Engineer: The target is an RloB domain-containing protein from Bacteroidota: MDLVQPFIKLICEGKATEPHYFVGYLHSRGFRLPNMVYQPKDHSPMGISREALAQYKEARKLKIPPNNILIAAIFDRDLHPGVSNAIEMLRESPIITAFSNICFEYWILLHFETTTRPFRNCDEIISFIRENHDPDYGKSRDHFTRLKDRIPTAIRNATQITENRWNHDDRPIWEINPYTDVFKLLEKLDAI

The starting design is a 64-residue minibinder: MTPEEIVDSMSKEELKELEKELNNYFPPGSGLDSEDAEEEINKDPEGFKEFALARLKYRLDDLQ

Computed backbone of the complex, before any changes:
Amino acid sequence: MDLVQPFIKLICEGKATEPHYFVGYLHSRGFRLPNMVYQPKDHSPMGISREALAQYKEARKLKIPPNNILIAAIFDRDLHPGVSNAIEMLRESPIITAFSNICFEYWILLHFETTTRPFRNCDEIISFIRENHDPDYGKSRDHFTRLKDRIPTAIRNATQITENRWNHDDRPIWEINPYTDVFKLLEKLDAI
Amino acid sequence: MTPEEIVDSMSKEELKELEKELNNYFPPGSGLDSEDAEEEINKDPEGFKEFALARLKYRLDDLQ
Repeated sequence: MDLVQPFIKLICEGKATEPHYFVGYLHSRGFRLPNMVYQPKDHSPMGISREALAQYKEARKLKIPPNNILIAAIFDRDLHPGVSNAIEMLRESPIITAFSNICFEYWILLHFETTTRPFRNCDEIISFIRENHDPDYGKSRDHFTRLKDRIPTAIRNATQITENRWNHDDRPIWEINPYTDVFKLLEKLDAI
Repeated sequence: MTPEEIVDSMSKEELKELEKELNNYFPPGSGLDSEDAEEEINKDPEGFKEFALARLKYRLDDLQ
């Protein structure tokens, strides 16, 4: 039986914070890191989505079995036009979307507490994290090391909110504030 | 000298050069470009050292 290494691409909207978190997660899982996590030149939701589809085509050209391919488009709601178009474009594709409304920092907040209070913008979430949980929270901090022991708690918090609230909300996910399904990406990374 | 001691002793210019070296090792977007690195080193030097140290340790682990 021939073992095939997984083809993993996590294509991020954000600079530093998101990629660093996912690099740390993959490293903790024993993956070798080059070329797995990156921000494309066009890091709009549509740009990320096009890059993800291009990477899937590359994996198919390399004859990588579909069950060894994990490509994720990771972006948030923030003020981006085209979020709905990106989500709709990827809906029937093999690309995993990992989406956060308003932003990735809502996923960070779930490492500390279970909350569904709406936030007006990402700066409000960041300020809330600094005031209530981590005064040193910032763009260039080692977020993964600070958060890694809380990841099981974050997954439980997001799962609980999904079961109790998000599964019962009929709105599109870009209209649900707050929302995140980043934890589902982590679960898929654990399974590969 | 430990990686912690090495990074802690670095000047602003040394930290910028380290970030460039780490960016050549890691994929684009997982670190800070030169302009963002300079801004973060000025604004939050201790945070930047944490960030750089984590990435340095990942590289060292990969080389083993």

How does it sit?

Analyst: All structures here are computed, as is every verdict on whether binding rises, falls or holds. The binder's F26 rests on target L33, and the following loop makes backbone hydrogen bonds to target Q39 and A16. Acidic binder residues pair with target K15, R141 and R146. Along the binder's fourth helix, F51, A54, Y58 and D61 cover a surface running from target S140, R141 and D142 across H20 to H27. This design is our initial baseline.

Engineer: With F51S in the binder, would the complex be more or less stable?

Analyst: Much less stable, by prediction. The binder's F51 lies against target H20, S140 and R141, whereas the serine mutant has no reliable placement. Serine probably leaves empty the space the ring filled.

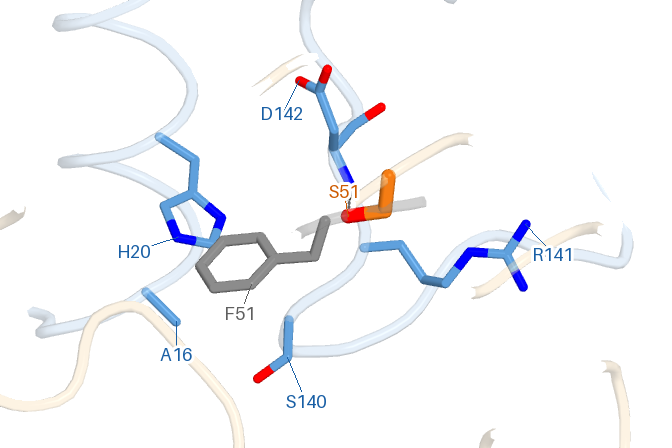
F51S near target H20, S140 and R141, with the old side chain gray, the new one orange and target residues blue. Here and below, any dashes link polar atoms that lie close in one sampled model; the description keeps to bonds found in a majority of the models.

Engineer: Is it a worse binder after F48H and A54R?

Analyst: Yes, it is predicted to bind far worse. Binder F48 only grazes target S140, A54 sits against target D142, and the mutant cannot be docked with confidence. Arginine may be too long despite its complementary charge, but either mutation could be responsible.

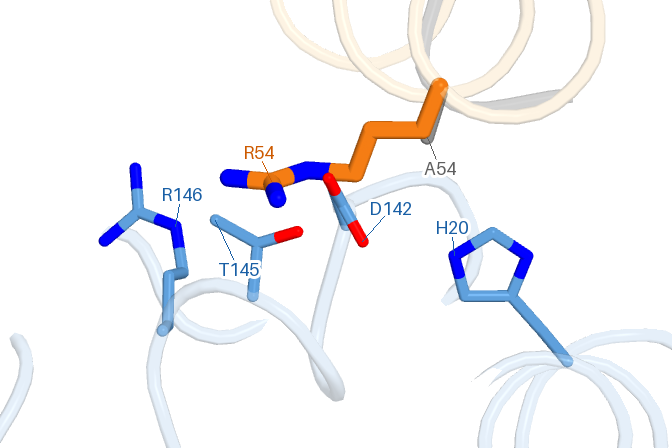
A54R, overlaid on the baseline pose, near target H20, D142 and T145.

Engineer: Could F26H weaken the interaction?

Analyst: Yes, it likely weakens it greatly. F26, in the binder's second helix, leans on target L33, and with histidine no dependable pose emerges. A polar ring is plausibly a poor partner for leucine.

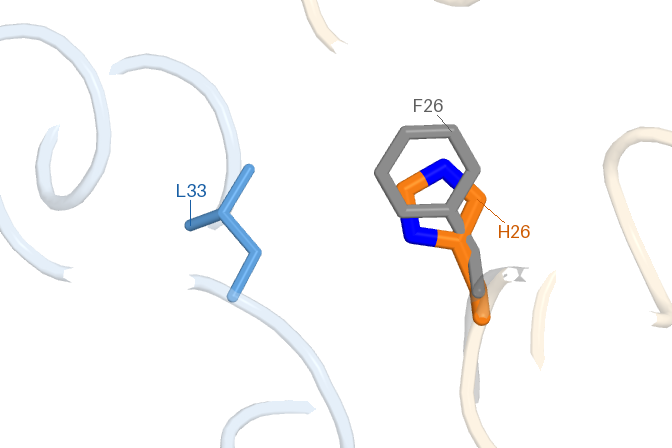
F26H, overlaid on the baseline pose, beside target L33.

Engineer: Would F48W make the complex more or less stable?

Analyst: Far less stable in the prediction, with no trustworthy pose. The slight contact between binder F48 and target S140 does not explain this. The larger ring might disturb the binder's own packing.

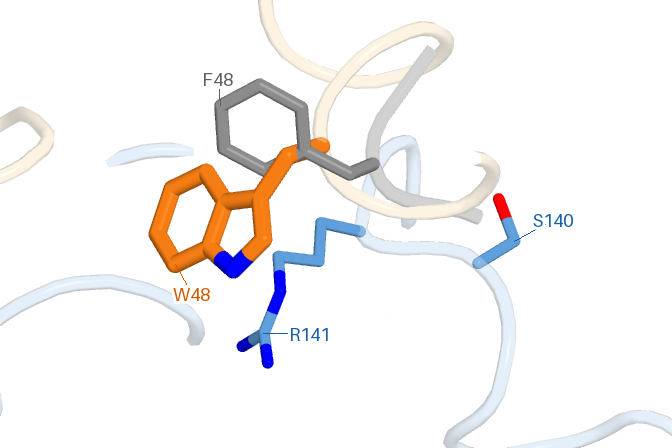
F48W near target S140 and R141.

Engineer: Does S30T leave a worse binder than the baseline?

Analyst: No, it is predicted to bind better, and becomes the baseline. Both residues at this binder loop position brush target A16, P19, V23 and V37. Threonine's extra methyl may suit these nonpolar neighbours or steady the loop, though the contacts show no clear change.

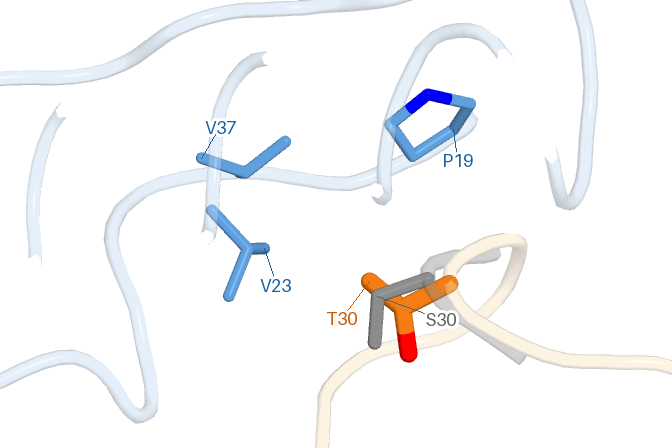
S30T near target P19, V23 and V37.

Engineer: Could R59M weaken binding?

Analyst: Unlikely; it should strengthen it, so M59 carries forward. Neither side chain at this spot in the binder's fourth helix keeps steady contact with the target, leaving the gain unexplained by contacts.

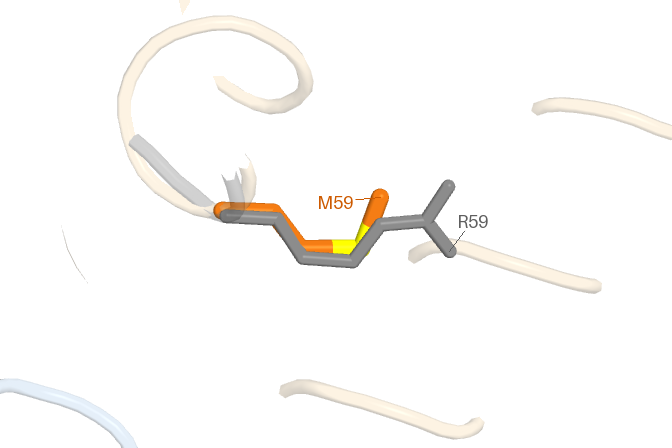
R59M, with no target residue close enough to draw.

Engineer: If F26L and P27G go in together, is the complex more or less stable?

Analyst: More stable, as modelled, and both join the baseline. Binder F26 by now only skims target L33, while leucine packs against it. P27 gives up target P34, N35 and Y38, and glycine just reaches V37. Binder P28 gains packing on target Y38, and binder D62 on R32 and L33, though D62's backbone bond to R32 and binder L32's contact with A16 disappear. The loop may settle better, but neither mutation can take sole credit.

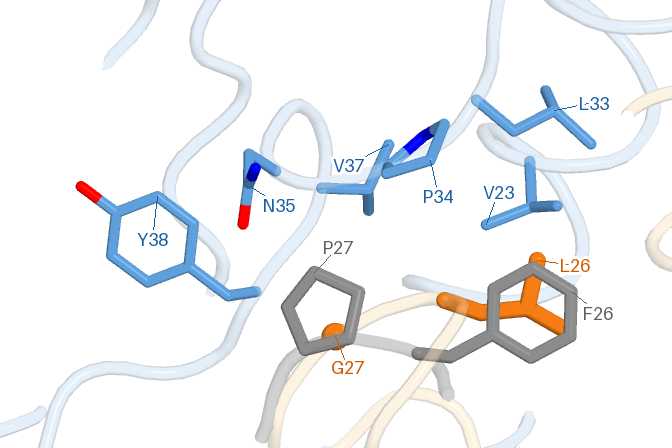
F26L and P27G near target L33, P34, N35, V37 and Y38.

Engineer: Is the binder worse after E50S?

Analyst: No, its predicted binding is about the same, so E50 stays. The glutamate forms a salt bridge with target R146 and a hydrogen bond to the D142 backbone; serine merely grazes S140 and D142. Binder E40 picks up a salt bridge with target R141, which may compensate.

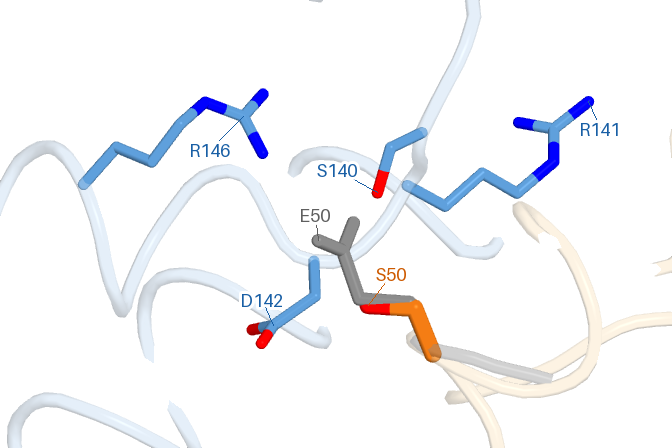
E50S near target S140, R141, D142 and R146.

Engineer: Could T30D with D36L weaken the interaction?

Analyst: Yes, it likely weakens it severely, leaving no credible pose. In this baseline, binder T30 nestles against target P19 and V37, and binder D36 pairs with target K15. Putting a charge on a nonpolar patch and removing a salt bridge could each be costly.

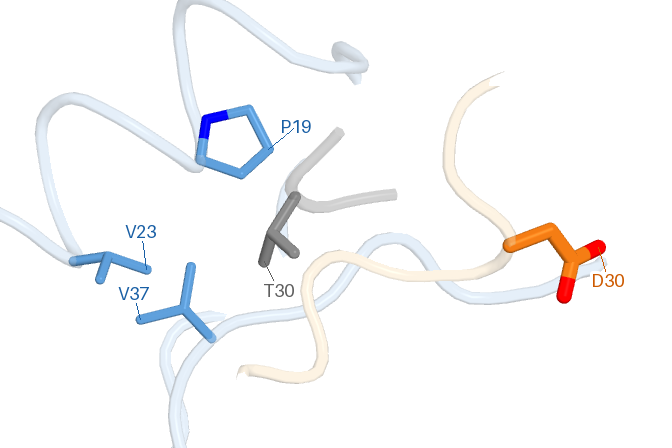
T30D, overlaid on the baseline pose, near target P19, V23 and V37.

Engineer: What about D44R: more or less stable?

Analyst: Much less stable, the prediction says. D44, in the loop before the binder's fourth helix, forms a salt bridge with target R141, and the mutant finds no convincing position. Two arginines side by side would presumably repel.

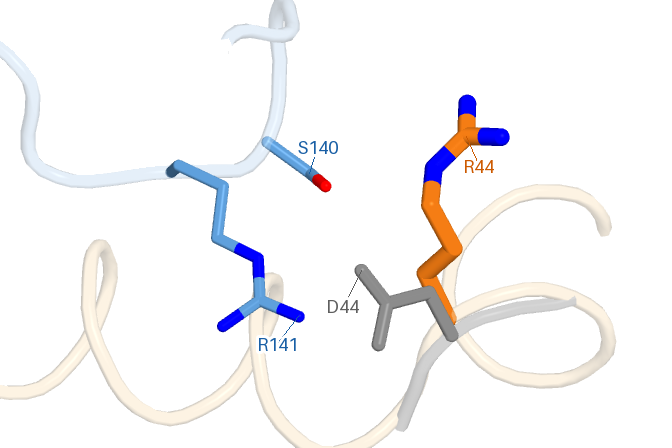
D44R, overlaid on the baseline pose, near target S140 and R141.

Engineer: Do D44H and A54T make a worse binder?

Analyst: No, the pair is expected to bind better, and enters the baseline. Binder H44 rests on target K139 in place of the bridge to R141, which binder E40 now supplies. T54 keeps alanine's packing on target D142 and adds a hydrogen bond to it, while the backbone of binder G47 bonds to target S140. The two mutations' shares are unknown, but an acid at 44 is evidently dispensable in this setting.

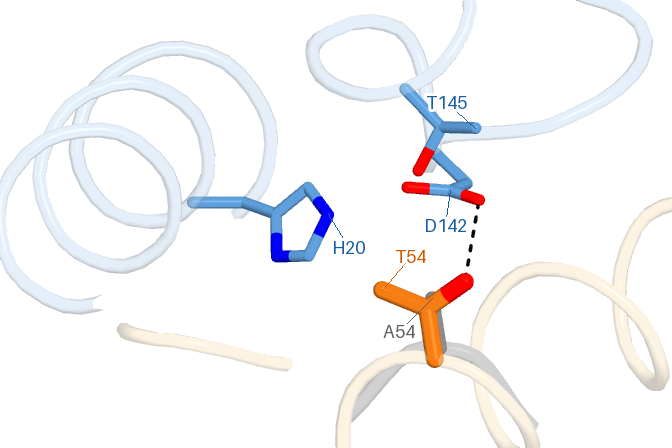
A54T near target H20, D142 and T145.

Engineer: Might P28V weaken binding?

Analyst: Yes, it likely weakens it sharply. Binder P28 lies on target Y38 and makes a backbone hydrogen bond with Q39; with valine the pose becomes uncertain. Proline's ring probably holds the loop in shape for both contacts.

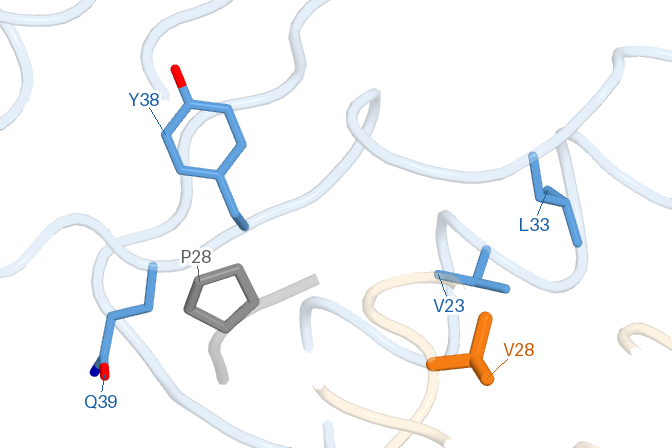
P28V, overlaid on the baseline pose, near target Y38 and Q39.

Engineer: Would D36N plus T54K give a more or less stable complex?

Analyst: A far less stable one by computation, with no reliable docking. Asparagine removes the binder charge facing target K15, and lysine replaces the compact hydrogen-bond partner of target D142. Both long basic residues tried at 54 fare badly, hinting at limited room, but each comes with a second mutation.

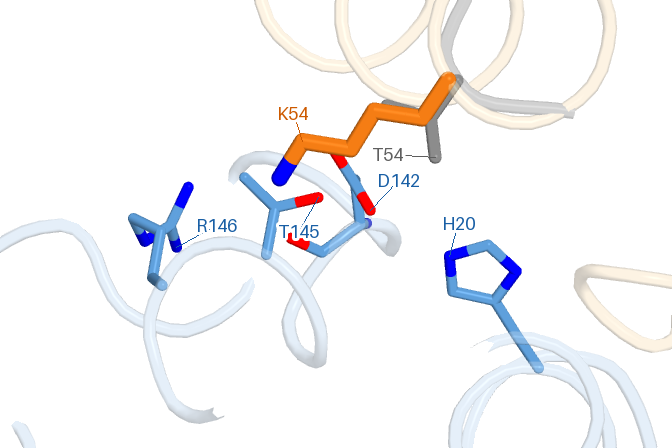
T54K, overlaid on the baseline pose, near target H20, D142 and T145.

Engineer: Is the binder worse with P28I and E50A?

Analyst: Yes, predicted binding is far worse, and no pose can be trusted. Binder P28's contacts with target Y38 and Q39 are at stake, along with E50's bridge to target R146. Since valine at 28 is damaging and serine at 50 was tolerated, losing proline is the likelier cause.

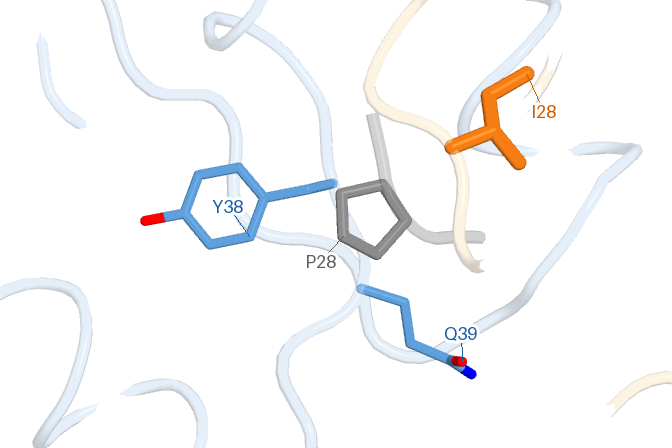
P28I, overlaid on the baseline pose, near target Y38 and Q39.

Engineer: Could F51I weaken the interaction?

Analyst: Yes, it likely weakens it considerably. Isoleucine keeps target H20 and R141 but loses D142. Binder L26 and P28 find new packing, yet the loop's backbone bonds to target Q39 and A16 vanish, as does binder D33's bridge to K15. Hydrophobicity alone seems insufficient; the flat ring may set how the whole binder sits.

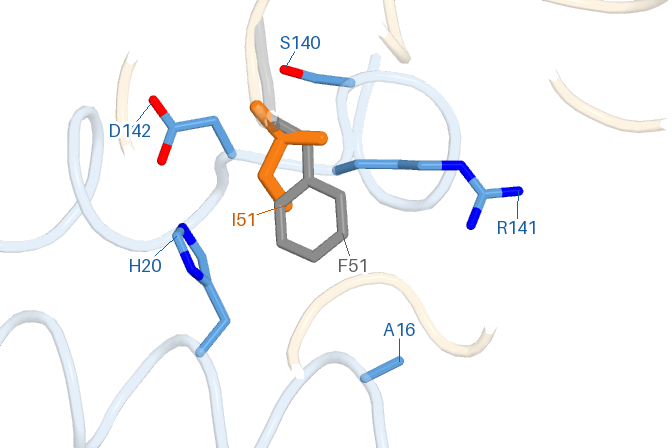
F51I near target H20, R141 and D142.

Engineer: With E50D, is the complex more or less stable?

Analyst: Much less stable, as computed. Binder E50 reaches target R146 despite lying near the like-charged D142. Aspartate makes no lasting contact, and the binder shifts, losing E40's packing on target R141, H44's on K139 and G47's bond to S140. Serine was tolerated without the bridge, so the trouble may be a negative charge held too short to pair.

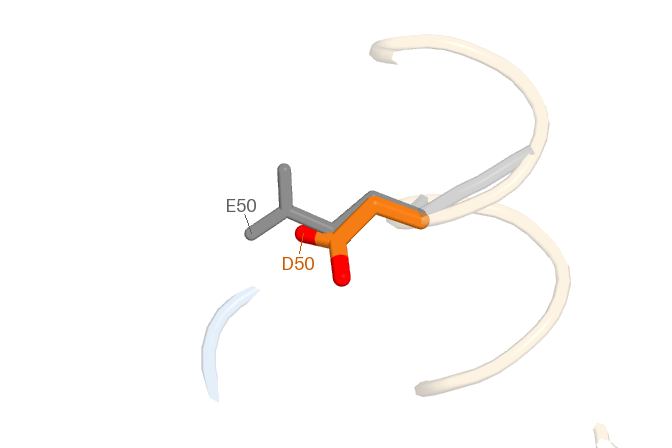
E50D, with the old binder laid onto the new pose and no target residue close enough to draw.

Engineer: Is it a worse binder after P28Y and E40D?

Analyst: Yes, it is expected to bind far worse. Tyrosine only brushes target Y38 and Q39, without proline's backbone bond. Binder D40 keeps the salt bridge to target R141 but not the packing, although binder L32 now touches that arginine. This again fits a need for proline, though E40D may contribute.

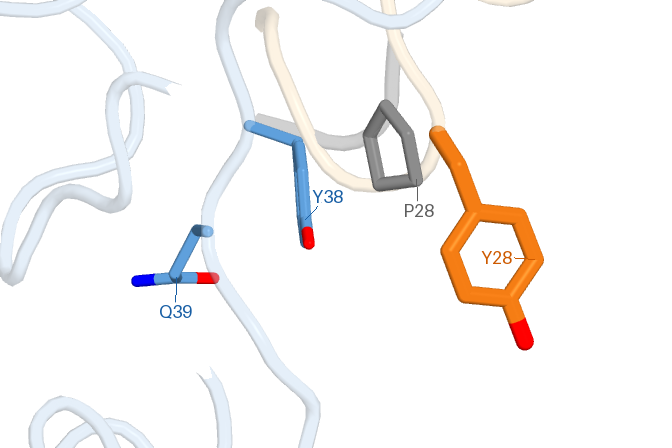
P28Y near target Y38 and Q39.

Engineer: Could F51K with Y58Q weaken binding?

Analyst: Yes, it likely weakens it drastically, and the mutant has no well-defined pose. Binder F51 covers target H20, R141 and D142, while Y58 spans V23, G24, H27 and L33. Flexible polar chains probably cannot replace those broad rings, though Y58's own share is not isolated.

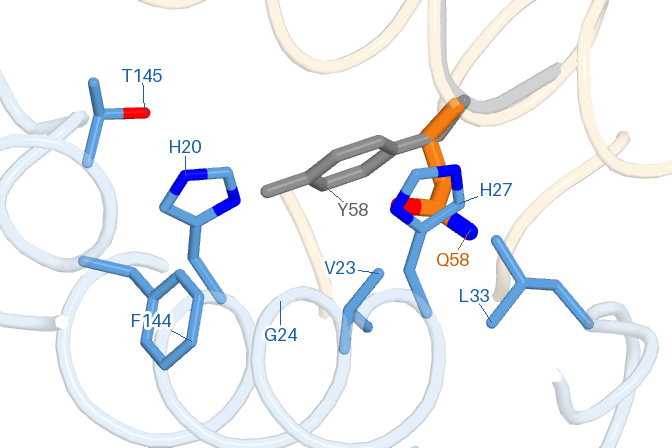
Y58Q, overlaid on the baseline pose, near target V23, G24, H27 and L33.

Engineer: Which design comes out best overall?

Analyst: The one carrying F26L, P27G, S30T, D44H, A54T and R59M. It is predicted to bind far better than the start, with a confidently modelled interface: MTPEEIVDSMSKEELKELEKELNNYLGPGTGLDSEDAEEEINKHPEGFKEFALTRLKYMLDDLQ

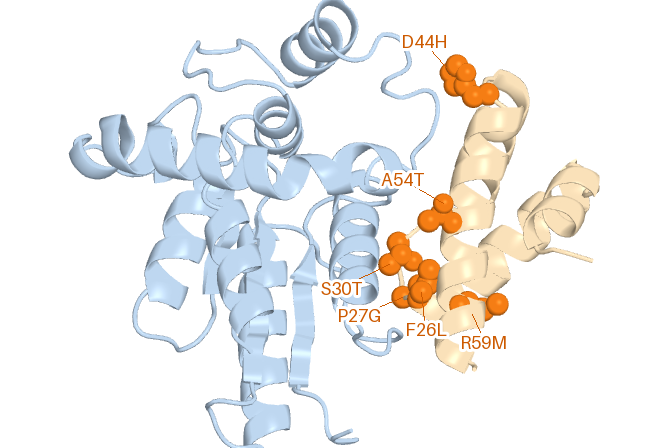
The final complex, with the target pale blue, the binder pale orange and side chains that differ from the start as orange spheres.

Engineer: What does this target want from a binder?

Analyst: The predictions favor phenylalanine at binder position 51, against target H20, R141 and D142, and proline at 28, against Y38 and Q39. Every replacement tried at either site fares far worse. They also favor a nonpolar residue at 26 facing target L33, and threonine at 30 by P19. Tyrosine at 58 makes broad contact around target V23 and H27 and is worth keeping.

Among polar contacts, the favored design has binder D33 and D36 facing target K15, E40 facing R141, and a compact T54 bonding to D142. Position 50 accepts glutamate or serine. G27 and H44 are supported only as halves of pairs, and M59 helps without steady contact.

The predictions argue against histidine at 26, arginine at 44, aspartate at 50 and tryptophan at 48, where phenylalanine is best retained. On weaker evidence from paired mutations, they also discourage a charge at 30, loss of the acid at 36 and long basic side chains at 54.